Mutating an antibody Fv against a DUF493 domain-containing protein from Flavobacteriales

The site on this DUF493 domain-containing protein posed a mixed chemical problem. A helix and the loop after it carried acidic side chains right beside leucines and isoleucines. Covering hydrophobic surface is generally favorable, but covering a carboxylate strips away its water, and a binder has to repay that cost with hydrogen bonds or an opposite charge.

Target sequence: MQQNTKDETFYNRFHQQLLESNKWPCVYVFKFIIPSSDSNKGILLDLFENDKVEINVRASSNGKYTSISIVGKFESPEIIVHKHKQASKIPNIIQL

Starting Fv: VH: EVKLVESGGGLVQPGGSLRLSCATSGFTSNRPSLAWVRQPPGKALEWLAFIEDYDEDTTTDYSASVKGRFTISRDNSQSILYLQMNTLRAEDSATYYCARLRRYLGGDNYWGQGTLVTVSA VL: QVLMTQTPLSLPVSLGDQASISCRSSQSLIDNIGDNLLEWYLQKPGQSPKLLIYKASNRASGVPDRFSGSGSGTDFTLKISRVEAEDLGVYYCFQTQSIPFTFGGGTKLEIK

Predicted complex (target, then binder):
């Protein structure tokens, strides 16, 4: 109940910040840290498979975490918010 | 619009080799994940191979029925997917499709019209 | 390898009937984020397969709402609320949770 309302309020404010801070289309950098697993990586990268992006993947020194940077030119803040919302489904993801 | 066109099918003798091609166009992605699927006449669909190189690594996977004999590859500069088929057998006779398949999120899968391979003496 | 069992093998119907096709997998198709990696395809005679349903219950773009998918884990159902002539053909379920990816054996929807 309240968690869903708070989550929606966060994304609405994030959308507004993106709109006010940038002219669109613009280059945006996604940075993610996930617990290392082929499934987590696969789901995250699949989210961008229809976009023209540059992707950089790097495992932590002990292999427990995977850092993923995704850079592209995106048409609107709605696309950015959608990507962040979908990525948030991955357990223990950090979105920077 | 997205289009996939297979070519290279034909008649081949057992033990022979054949290379199938799939010309792709209309994708926004420069490296879409792609698969080969076959269908013997009157039989069910069979997934054969999958290629994904969305990040720096290329991942390929194969069904047990073709592993070691078939190789999926591609030339991203020409937007062409390949299936190299070696040591062909009568049971490899089928229509071969290339397909766009997203493993996890799905929803925008596309298929070519197929190319026929007949393996017979 | 995940076995995909479809029933029935053949489903004769009259136009306007409701139709129901079952697909059972030998192991769960649920991924790390709770989605069922199960798709439904229709292949009409002489044509390539066309995607109907992905993630067990989501209709692909352009698919009429008389098609619906349901189920979770290992048991899945495709329903057609009112069969039309363009719905005739062979239906396949397909899983992408486990490599190798596998199709069901197909269900032929045909006129009585």
């Amino acid at each position: 109940m309240q968690q869903n309302t708070k989550d929606e309020t966060f994304y609405n404010r994030f959308h507004q910040q993106l709109l006010e801070s940038n002219k669109w289309p613009c280059v945006y950098v996604f940075k993610f840290i996930i617990p290392s697993s082929d499934s987590n990586k696969g789901i995250l990268l699949d989210l961008f498979e229809n976009d023209k992006v540059e992707i950089n993947v790097r495992a932590s020194s002990n292999g427990k975490y995977t850092s993923i940077s995704i850079v592209g030119k995106f048409e609107s803040p709605e696309i950015i918010v959608h990507k962040h919302k979908q990525a948030s489904k991955i357990p223990n993801i950090i979105q920077l | 619009e997205v289009k996939l066109v297979e070519s290279g099918g034909g008649l081949v003798q057992p033990g022979g080799s054949l290379r199938l091609s799939c010309a792709t166009s209309g994708f926004t992605s420069n490296r879409p994940s792609l698969a080969w699927v076959r269908q013997p006449p009157g039989k069910a669909l069979e997934w054969l191979a999958f290629i994904e190189d969305y990040d720096e690594d290329t991942t390929t996977d194969y069904s047990a029925s073709v592993k070691g004999r078939f190789t999926i590859s591609r030339d991203n500069s020409q937007s062409i997917l390949y299936l190299q088929m070696n040591t062909l057998r009568a049971e490899d006779s089928a229509t071969y499709y290339c397909a766009r398949l997203r493993r996890y999120l799905g929803g925008d899968n596309y298929w070519g019209q197929g190319t026929l391979v007949t393996v017979s003496a | 390898q995940v076995l995909m069992t479809q029933t029935p093998l053949s489903l004769p119907v009259s136009l306007g009937d409701q139709a129901s096709i079952s697909c059972r997998s030998s192991q769960s198709l649920i991924d790390n984020i709770g989605d069922n990696l199960l798709e439904w395809y229709l292949q009409k005679p002489g044509q390539s397969p066309k995607l109907l349903i992905y993630k067990a219950s989501n209709r692909a773009s352009g698919v009429p709402d008389r098609f619906s998918g349901s189920g979770s884990g290992t048991d899945f159902t495709l329903k057609i609320s009112r069969v039309e002539a363009e719905d005739l053909g062979v239906y396949y379920c397909f899983q992408t949770q486990s490599i190798p990816f596998t199709f069901g054996g197909g269900t032929k929807l045909e006129i009585k």

All structures and binding outcomes here were predicted by a computer model, and none was measured. Residues are numbered sequentially along each chain, without a standard antibody scheme.

In the starting model, heavy-chain CDR-H3 lay along the target helix around Asp46, CDR-H1 met target Glu49 and Asn50, and CDR-H2 touched target Leu45. Light-chain CDR-L1 reached target Asn40, Ile43, Lys89 and Ile90. Each design was made from, and compared with, the best one so far, called the parent sequence.

1. Mutating heavy-chain serine 33 to histidine and leucine 101 to isoleucine gave a design predicted to bind better. In CDR-H1, Ser33 had hydrogen bonded to target Glu49 through both backbone and side chain. His33 kept the backbone bond, rested against Glu49 and hydrogen bonded to target Asp46. Position 101 in CDR-H3 had no stable contact before or after. Elsewhere, heavy-chain Asp55 gained contact with target Ile55, while heavy-chain Arg100 and Arg102 lost hydrogen bonds. Histidine's reach across both acidic residues seemed the likelier cause, but neither mutation was tested alone. Both were carried forward.

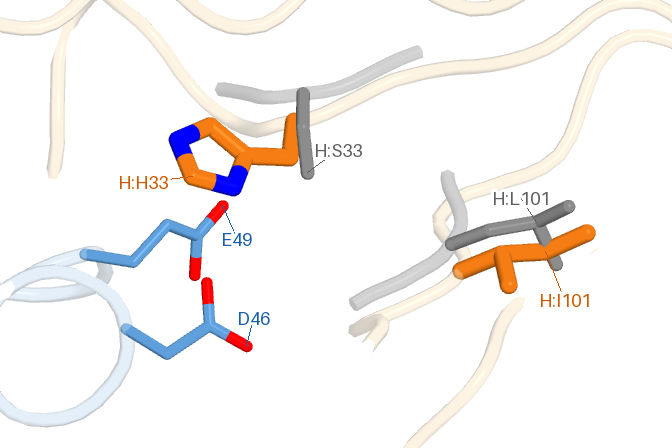
Heavy-chain serine 33 to histidine and leucine 101 to isoleucine, with old side chains gray, new ones orange, and target Asp46 and Glu49 blue. Here and below, any dashes link polar atoms that lie close in one sampled model; some don't hold up in repeat predictions, and the text doesn't count them.

2. With heavy-chain tyrosine 54 changed to phenylalanine and leucine 105 to isoleucine, predicted binding was far worse. Tyr54 in CDR-H2 had leaned on target Leu45 and Ile55, and Leu105 in CDR-H3 on target Asp46 and Leu47. The mutant could not be placed reliably, so the effects of the missing hydroxyl and the altered branching could not be separated.

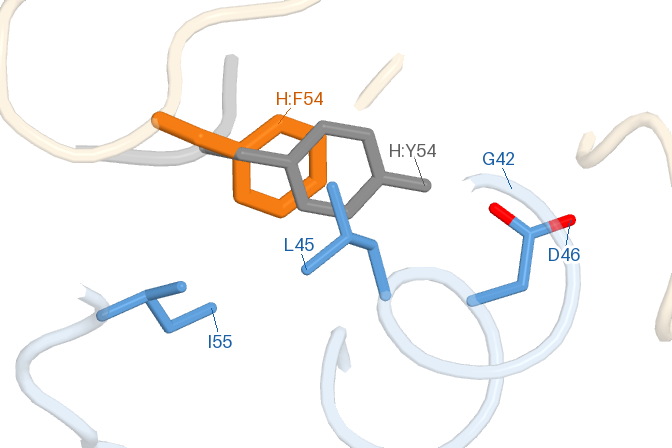
Heavy-chain tyrosine 54 to phenylalanine, near target Gly42, Leu45, Asp46 and Ile55.

3. Heavy-chain proline 32 to aspartate was predicted to bind far worse. This CDR-H1 proline had only grazed target Glu49, and the mutant had no convincing binding mode. A carboxylate near Glu49 could have been repelled, and the loop may also have depended on proline's rigidity.

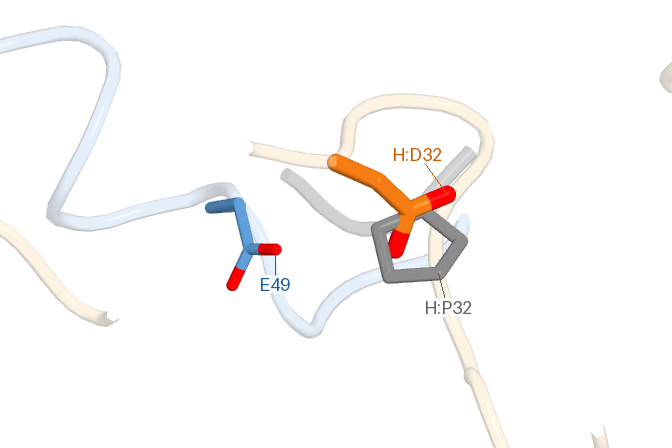
Heavy-chain proline 32 to aspartate, overlaid on the parent pose beside target Glu49.

4. Changing heavy-chain arginine 31 to lysine made predicted binding worse. Arg31 in CDR-H1 had made only marginal contact with target Glu49, and the lysine design's placement was uncertain. Keeping the positive charge was apparently not enough, though the contacts did not show why.

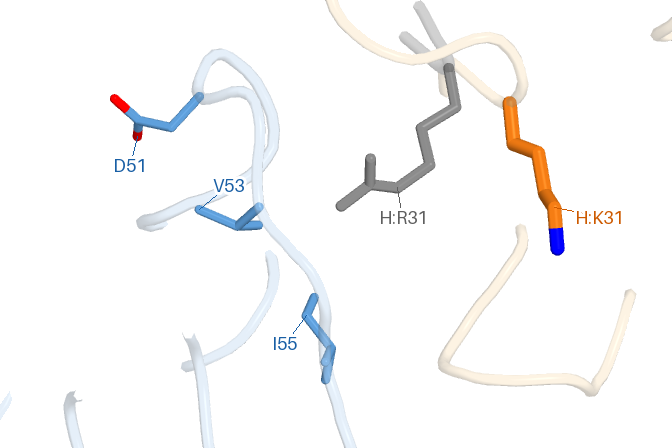
Heavy-chain arginine 31 to lysine, with target Asp51, Val53 and Ile55.

5. The design taking heavy-chain arginine 100 to valine was predicted to bind far worse. Arg100 in CDR-H3 had formed a salt bridge with target Glu49. Short, neutral valine could supply neither the reach nor the charge, which probably explained why no dependable complex emerged.

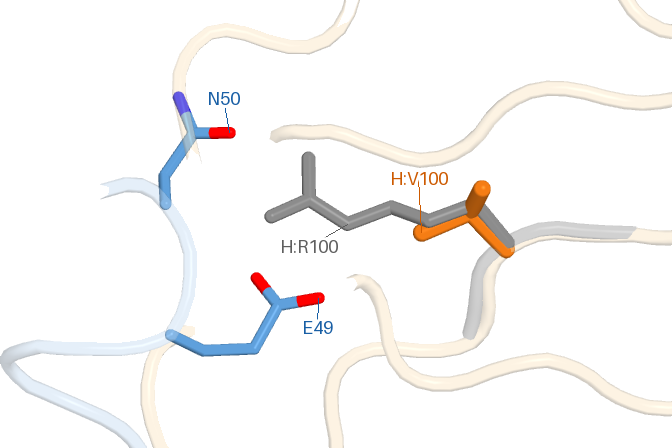
Heavy-chain arginine 100 to valine, overlaid on the parent pose with target Glu49 and Asn50.

6. Heavy-chain tyrosine 104 to proline led to much worse predicted binding. Tyr104 in CDR-H3 had lain over target Gly42, Ile43 and Asp46, with its backbone hydrogen bonded to Asp46. The mutant found no clear pose. Proline lacks both an aromatic ring and a backbone NH, so it plausibly removed both interactions.

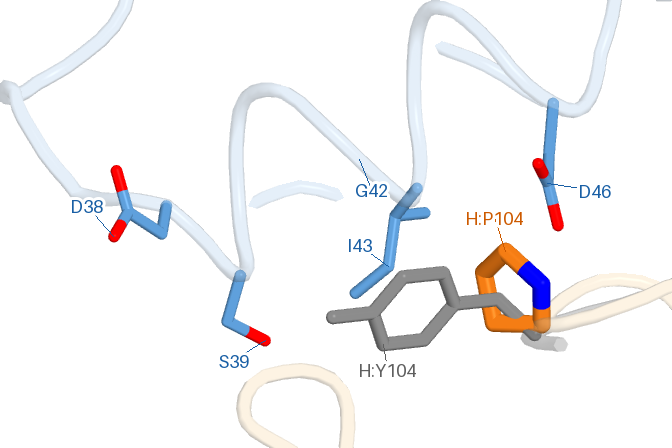
Heavy-chain tyrosine 104 to proline, overlaid on the parent pose near target Gly42, Ile43 and Asp46.

7. Combining heavy-chain proline 32 to arginine with arginine 102 to asparagine gave a design predicted to bind far worse. In this parent sequence, Pro32 had just brushed target Glu49, and Arg102 in CDR-H3 had only lightly touched target Asp46 and Glu49. The mutant complex was unresolved, and such faint contacts did not account for so large a drop.

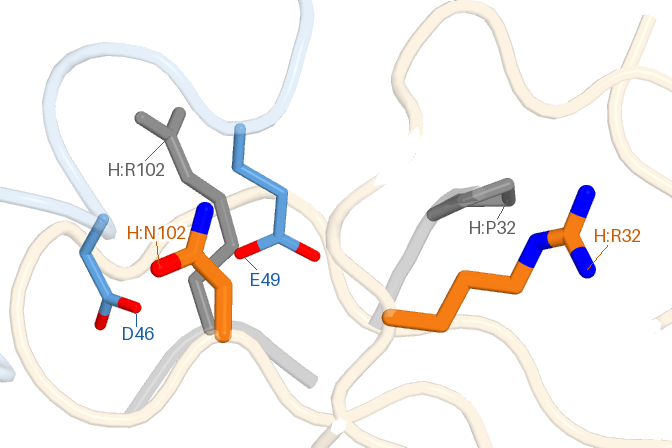
Heavy-chain proline 32 to arginine and arginine 102 to asparagine, with target Asp46 and Glu49.

8. Heavy-chain arginine 100 to tyrosine, together with light-chain aspartate 31 to tryptophan, was predicted to bind far worse. The first mutation removed the charge paired with target Glu49. The second put a bulky ring in CDR-L1, where Asp31 had scarcely reached target Ile43. No reliable pose resulted. Judging from design 5, losing the arginine could have sufficed, leaving the tryptophan's effect unknown.

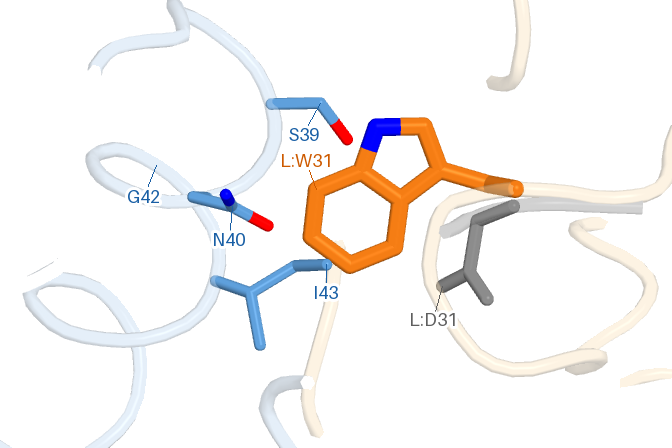
Light-chain aspartate 31 to tryptophan, overlaid on the parent pose with target Ser39, Asn40, Gly42 and Ile43.

9. When heavy-chain tyrosine 104 went to glycine, the Fv was predicted to bind worse. It adopted a different pose, in which Gly104 had no lasting target contact. Glycine could in principle have kept the backbone bond to target Asp46, which suggested that the ring's fit over target Gly42 and Ile43 had helped hold the loop in place.

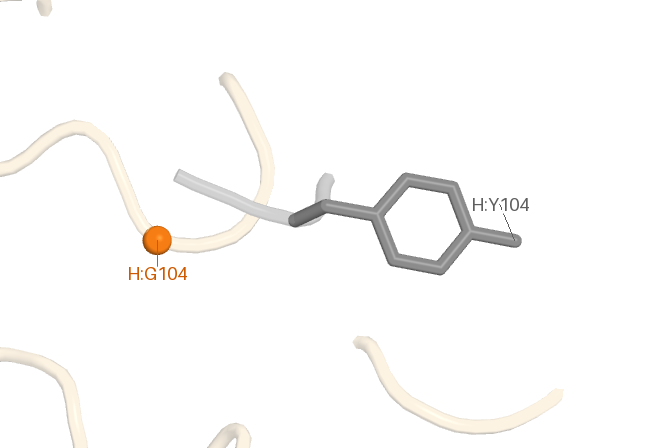
Heavy-chain tyrosine 104 to glycine, with the parent overlaid on the new pose and no target residue near enough to draw.

10. Light-chain asparagine 32 to tryptophan made predicted binding far worse. Asn32 in CDR-L1 had hydrogen bonded to target Ser39 and Asn40 at the start of the helix. The mutant could not be positioned with confidence. An indole was probably too large for this polar spot and could not reproduce the amide's bonding.

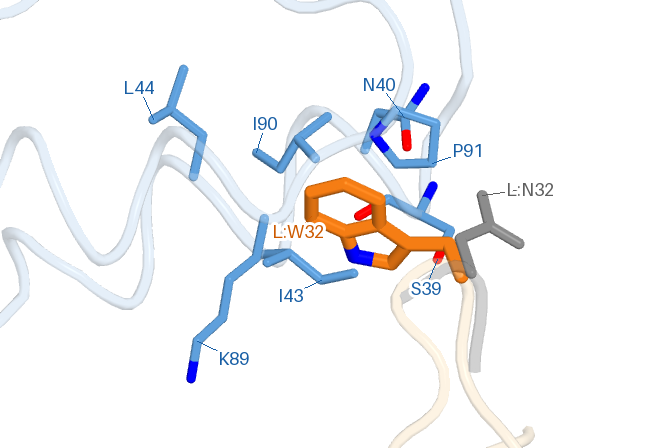
Light-chain asparagine 32 to tryptophan, overlaid on the parent pose near target Ser39, Asn40, Ile43 and Lys89.

11. Mutating heavy-chain serine 29 to arginine produced a design predicted to bind better. Ser29 in CDR-H1 had hydrogen bonded to the backbone of target Glu49 and touched Asn50. Arg29 instead lay against Glu49 and formed a salt bridge with it. Heavy-chain Thr28 also gained contact with target Asp51 and Lys52, and heavy-chain Arg100 regained its hydrogen bond to target Asn50. A long cationic side chain appeared to suit this acidic loop, and the design became the parent sequence.

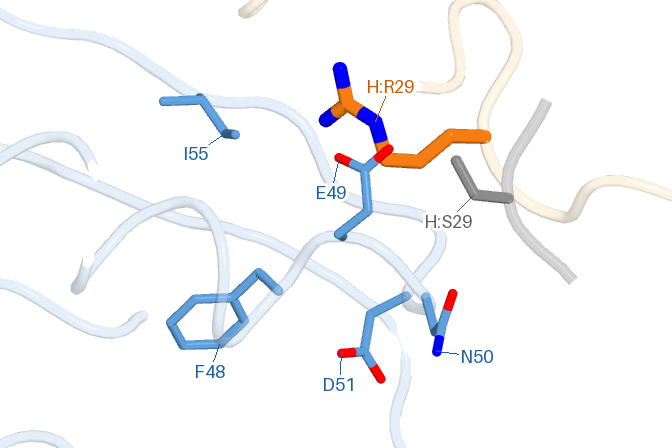
Heavy-chain serine 29 to arginine, near target Phe48, Glu49, Asn50 and Asp51.

12. Heavy-chain arginine 29 to asparagine plus arginine 103 to leucine was predicted to bind far worse. Asparagine could not keep the salt bridge from position 29 to target Glu49, while Arg103 in CDR-H3 had only skimmed target Asp46. The pose became uncertain. Removing positive charge opposite an acidic surface was a plausible cause, but each mutation's share was unknown.

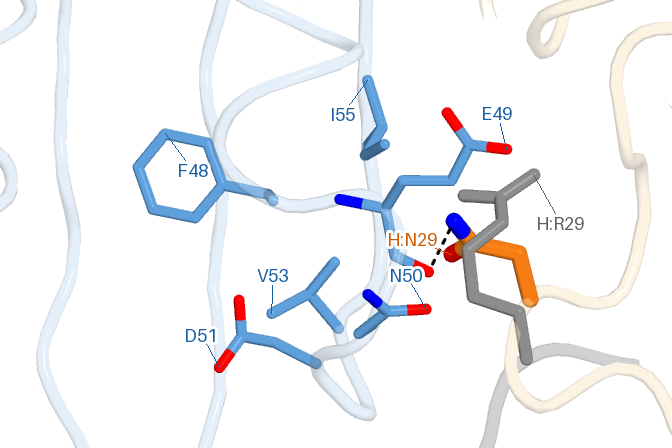
Heavy-chain arginine 29 to asparagine, near target Glu49, Asn50 and Asp51.

13. For heavy-chain tyrosine 104 to arginine, the prediction was much worse binding. Tyrosine had covered target Gly42, Ile43 and Asp46, and the mutant gave no trustworthy complex despite offering Asp46 an opposite charge. A glycine in a helix leaves a flat patch, which probably suited a ring better than a flexible, charged chain.

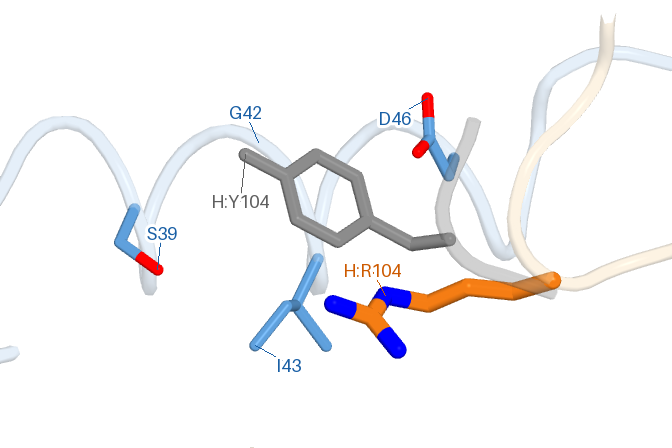
Heavy-chain tyrosine 104 to arginine, with target Ser39, Gly42, Ile43 and Asp46.

14. Taking heavy-chain arginine 102 to asparagine and tyrosine 104 to glycine left the Fv predicted to bind far worse. In this parent sequence, Arg102 had pressed against target Asp46, forming a salt bridge and a hydrogen bond to its backbone. Tyr104 had engaged the same residue, so the mutations likely loosened the hold on Asp46 from both positions. No well-defined pose remained.

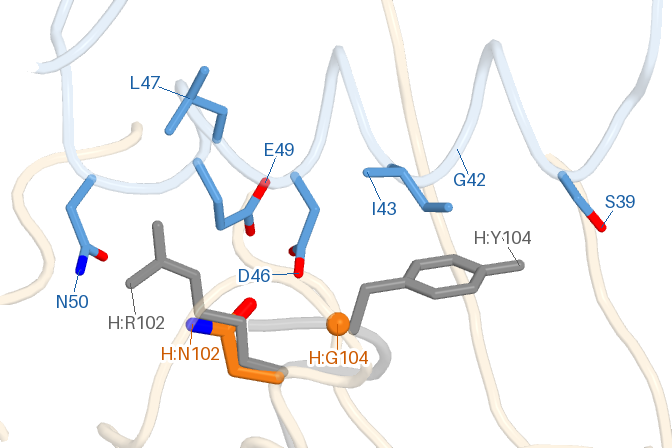
Heavy-chain arginine 102 to asparagine and tyrosine 104 to glycine, overlaid on the parent pose near target Gly42, Ile43, Asp46 and Leu47.

15. Heavy-chain arginine 103 to proline was predicted to bind far worse. Arg103 had hardly touched target Asp46, so direct contact explained little, and the mutant's placement was unreliable. Proline may have distorted the backbone between heavy-chain Arg102 and Tyr104, or the lost charge may have mattered, which would also fit design 12.

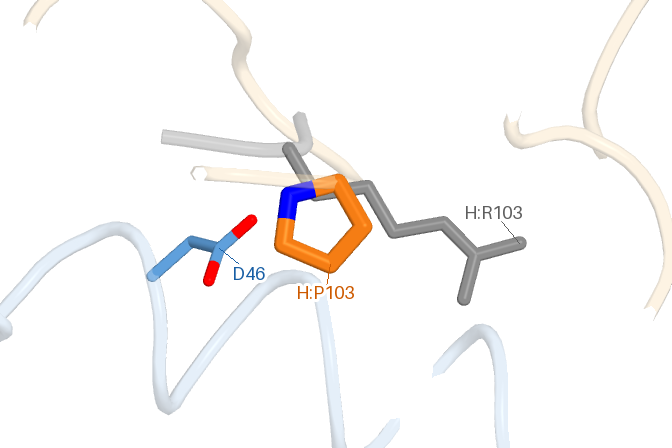
Heavy-chain arginine 103 to proline, beside target Asp46.

16. Changing heavy-chain proline 32 to leucine gave far worse predicted binding. Pro32 had sat at the fringe of target Glu49, yet the mutant had no settled pose. Acidic, basic (in a double mutant) and hydrophobic replacements had all fared poorly, which pointed to a role for proline in shaping CDR-H1.

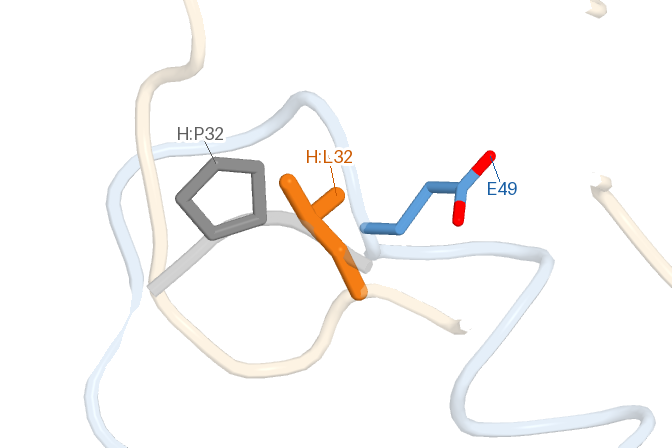
Heavy-chain proline 32 to leucine, beside target Glu49.

17. With heavy-chain leucine 105 mutated to histidine, the design was predicted to bind better. His105 kept leucine's contacts with target Asp46 and Leu47, including the backbone hydrogen bond to Asp46, and added a hydrogen bond to the backbone of target Ile43. Heavy-chain Arg100 also settled against target Glu49, and heavy-chain Arg102 bonded to the backbone of target Leu47. The imidazole seemed to fill the space while offering a polar group that leucine lacked. This became the parent sequence.

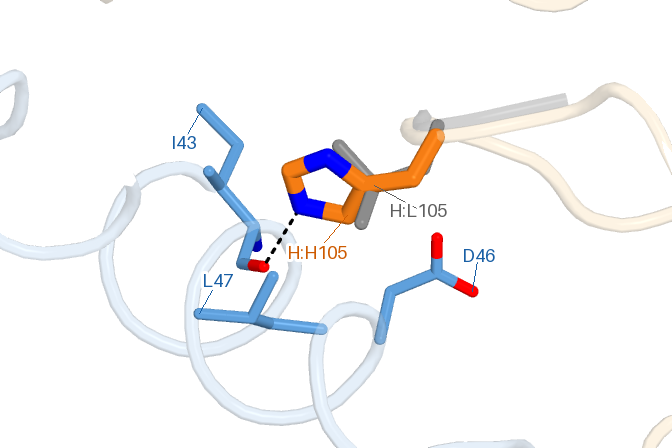
Heavy-chain leucine 105 to histidine, with target Ile43, Asp46 and Leu47.

18. Heavy-chain tyrosine 54 to phenylalanine, on its own, was predicted to bind far worse. The ring stayed on target Leu45 but left Ile55 for Lys41 and Val57. Heavy-chain Arg102 lost its close fit against target Asp46 and its bond to the Leu47 backbone. The hydroxyl had shown no hydrogen bond to the target, so it may have helped position the ring indirectly. The mutation was not kept.

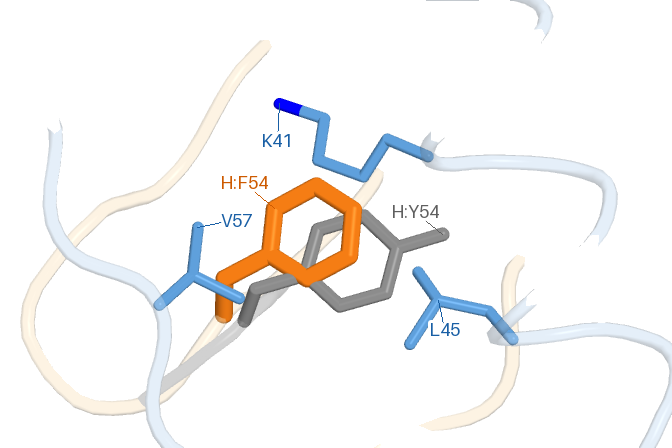
Heavy-chain tyrosine 54 to phenylalanine, with the parent overlaid on the new pose near target Lys41, Leu45 and Val57.

Design 17 was the best overall. It carried heavy-chain serine 29 to arginine, serine 33 to histidine, leucine 101 to isoleucine and leucine 105 to histidine. Its interface was modelled with confidence, and it was predicted to bind far better than the starting Fv.

Final Fv: VH: EVKLVESGGGLVQPGGSLRLSCATSGFTRNRPHLAWVRQPPGKALEWLAFIEDYDEDTTTDYSASVKGRFTISRDNSQSILYLQMNTLRAEDSATYYCARIRRYHGGDNYWGQGTLVTVSA VL: QVLMTQTPLSLPVSLGDQASISCRSSQSLIDNIGDNLLEWYLQKPGQSPKLLIYKASNRASGVPDRFSGSGSGTDFTLKISRVEAEDLGVYYCFQTQSIPFTFGGGTKLEIK

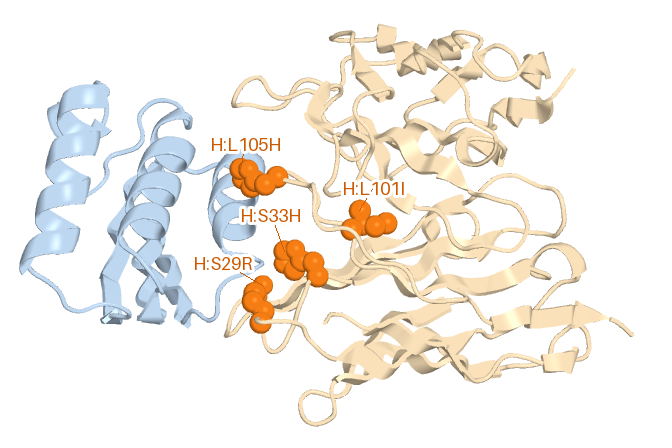
The final complex, with the target pale blue, the Fv pale orange and the side chains that differ from the start as orange spheres.

The predictions favored a binder that surrounded target Asp46 and Glu49 with positive charges and hydrogen bond donors. Heavy-chain Arg29 and Arg100 formed salt bridges with Glu49, heavy-chain His33 hydrogen bonded to it in the final model, and heavy-chain Arg102 paired with Asp46. Along the helix, the preference was for rings bearing polar groups: tyrosine at heavy-chain 104 over target Gly42 and Ile43, histidine at 105 against target Asp46 and Leu47, and tyrosine at 54 on target Leu45 and Ile55. A small amide at light-chain 32 suited target Ser39 and Asn40. Heavy-chain Thr28, Asp55 and Asp108 and light-chain Ile33 also made contacts but were never varied.

The predictions argued against removing arginines from heavy-chain CDR-H1 or CDR-H3, replacing heavy-chain Pro32, putting proline at heavy-chain 103 or 104, and placing tryptophan at light-chain 32. Even the conservative heavy-chain mutations arginine 31 to lysine and tyrosine 54 to phenylalanine cost predicted binding, so neither chemical similarity nor a lack of close contacts made a mutation safe.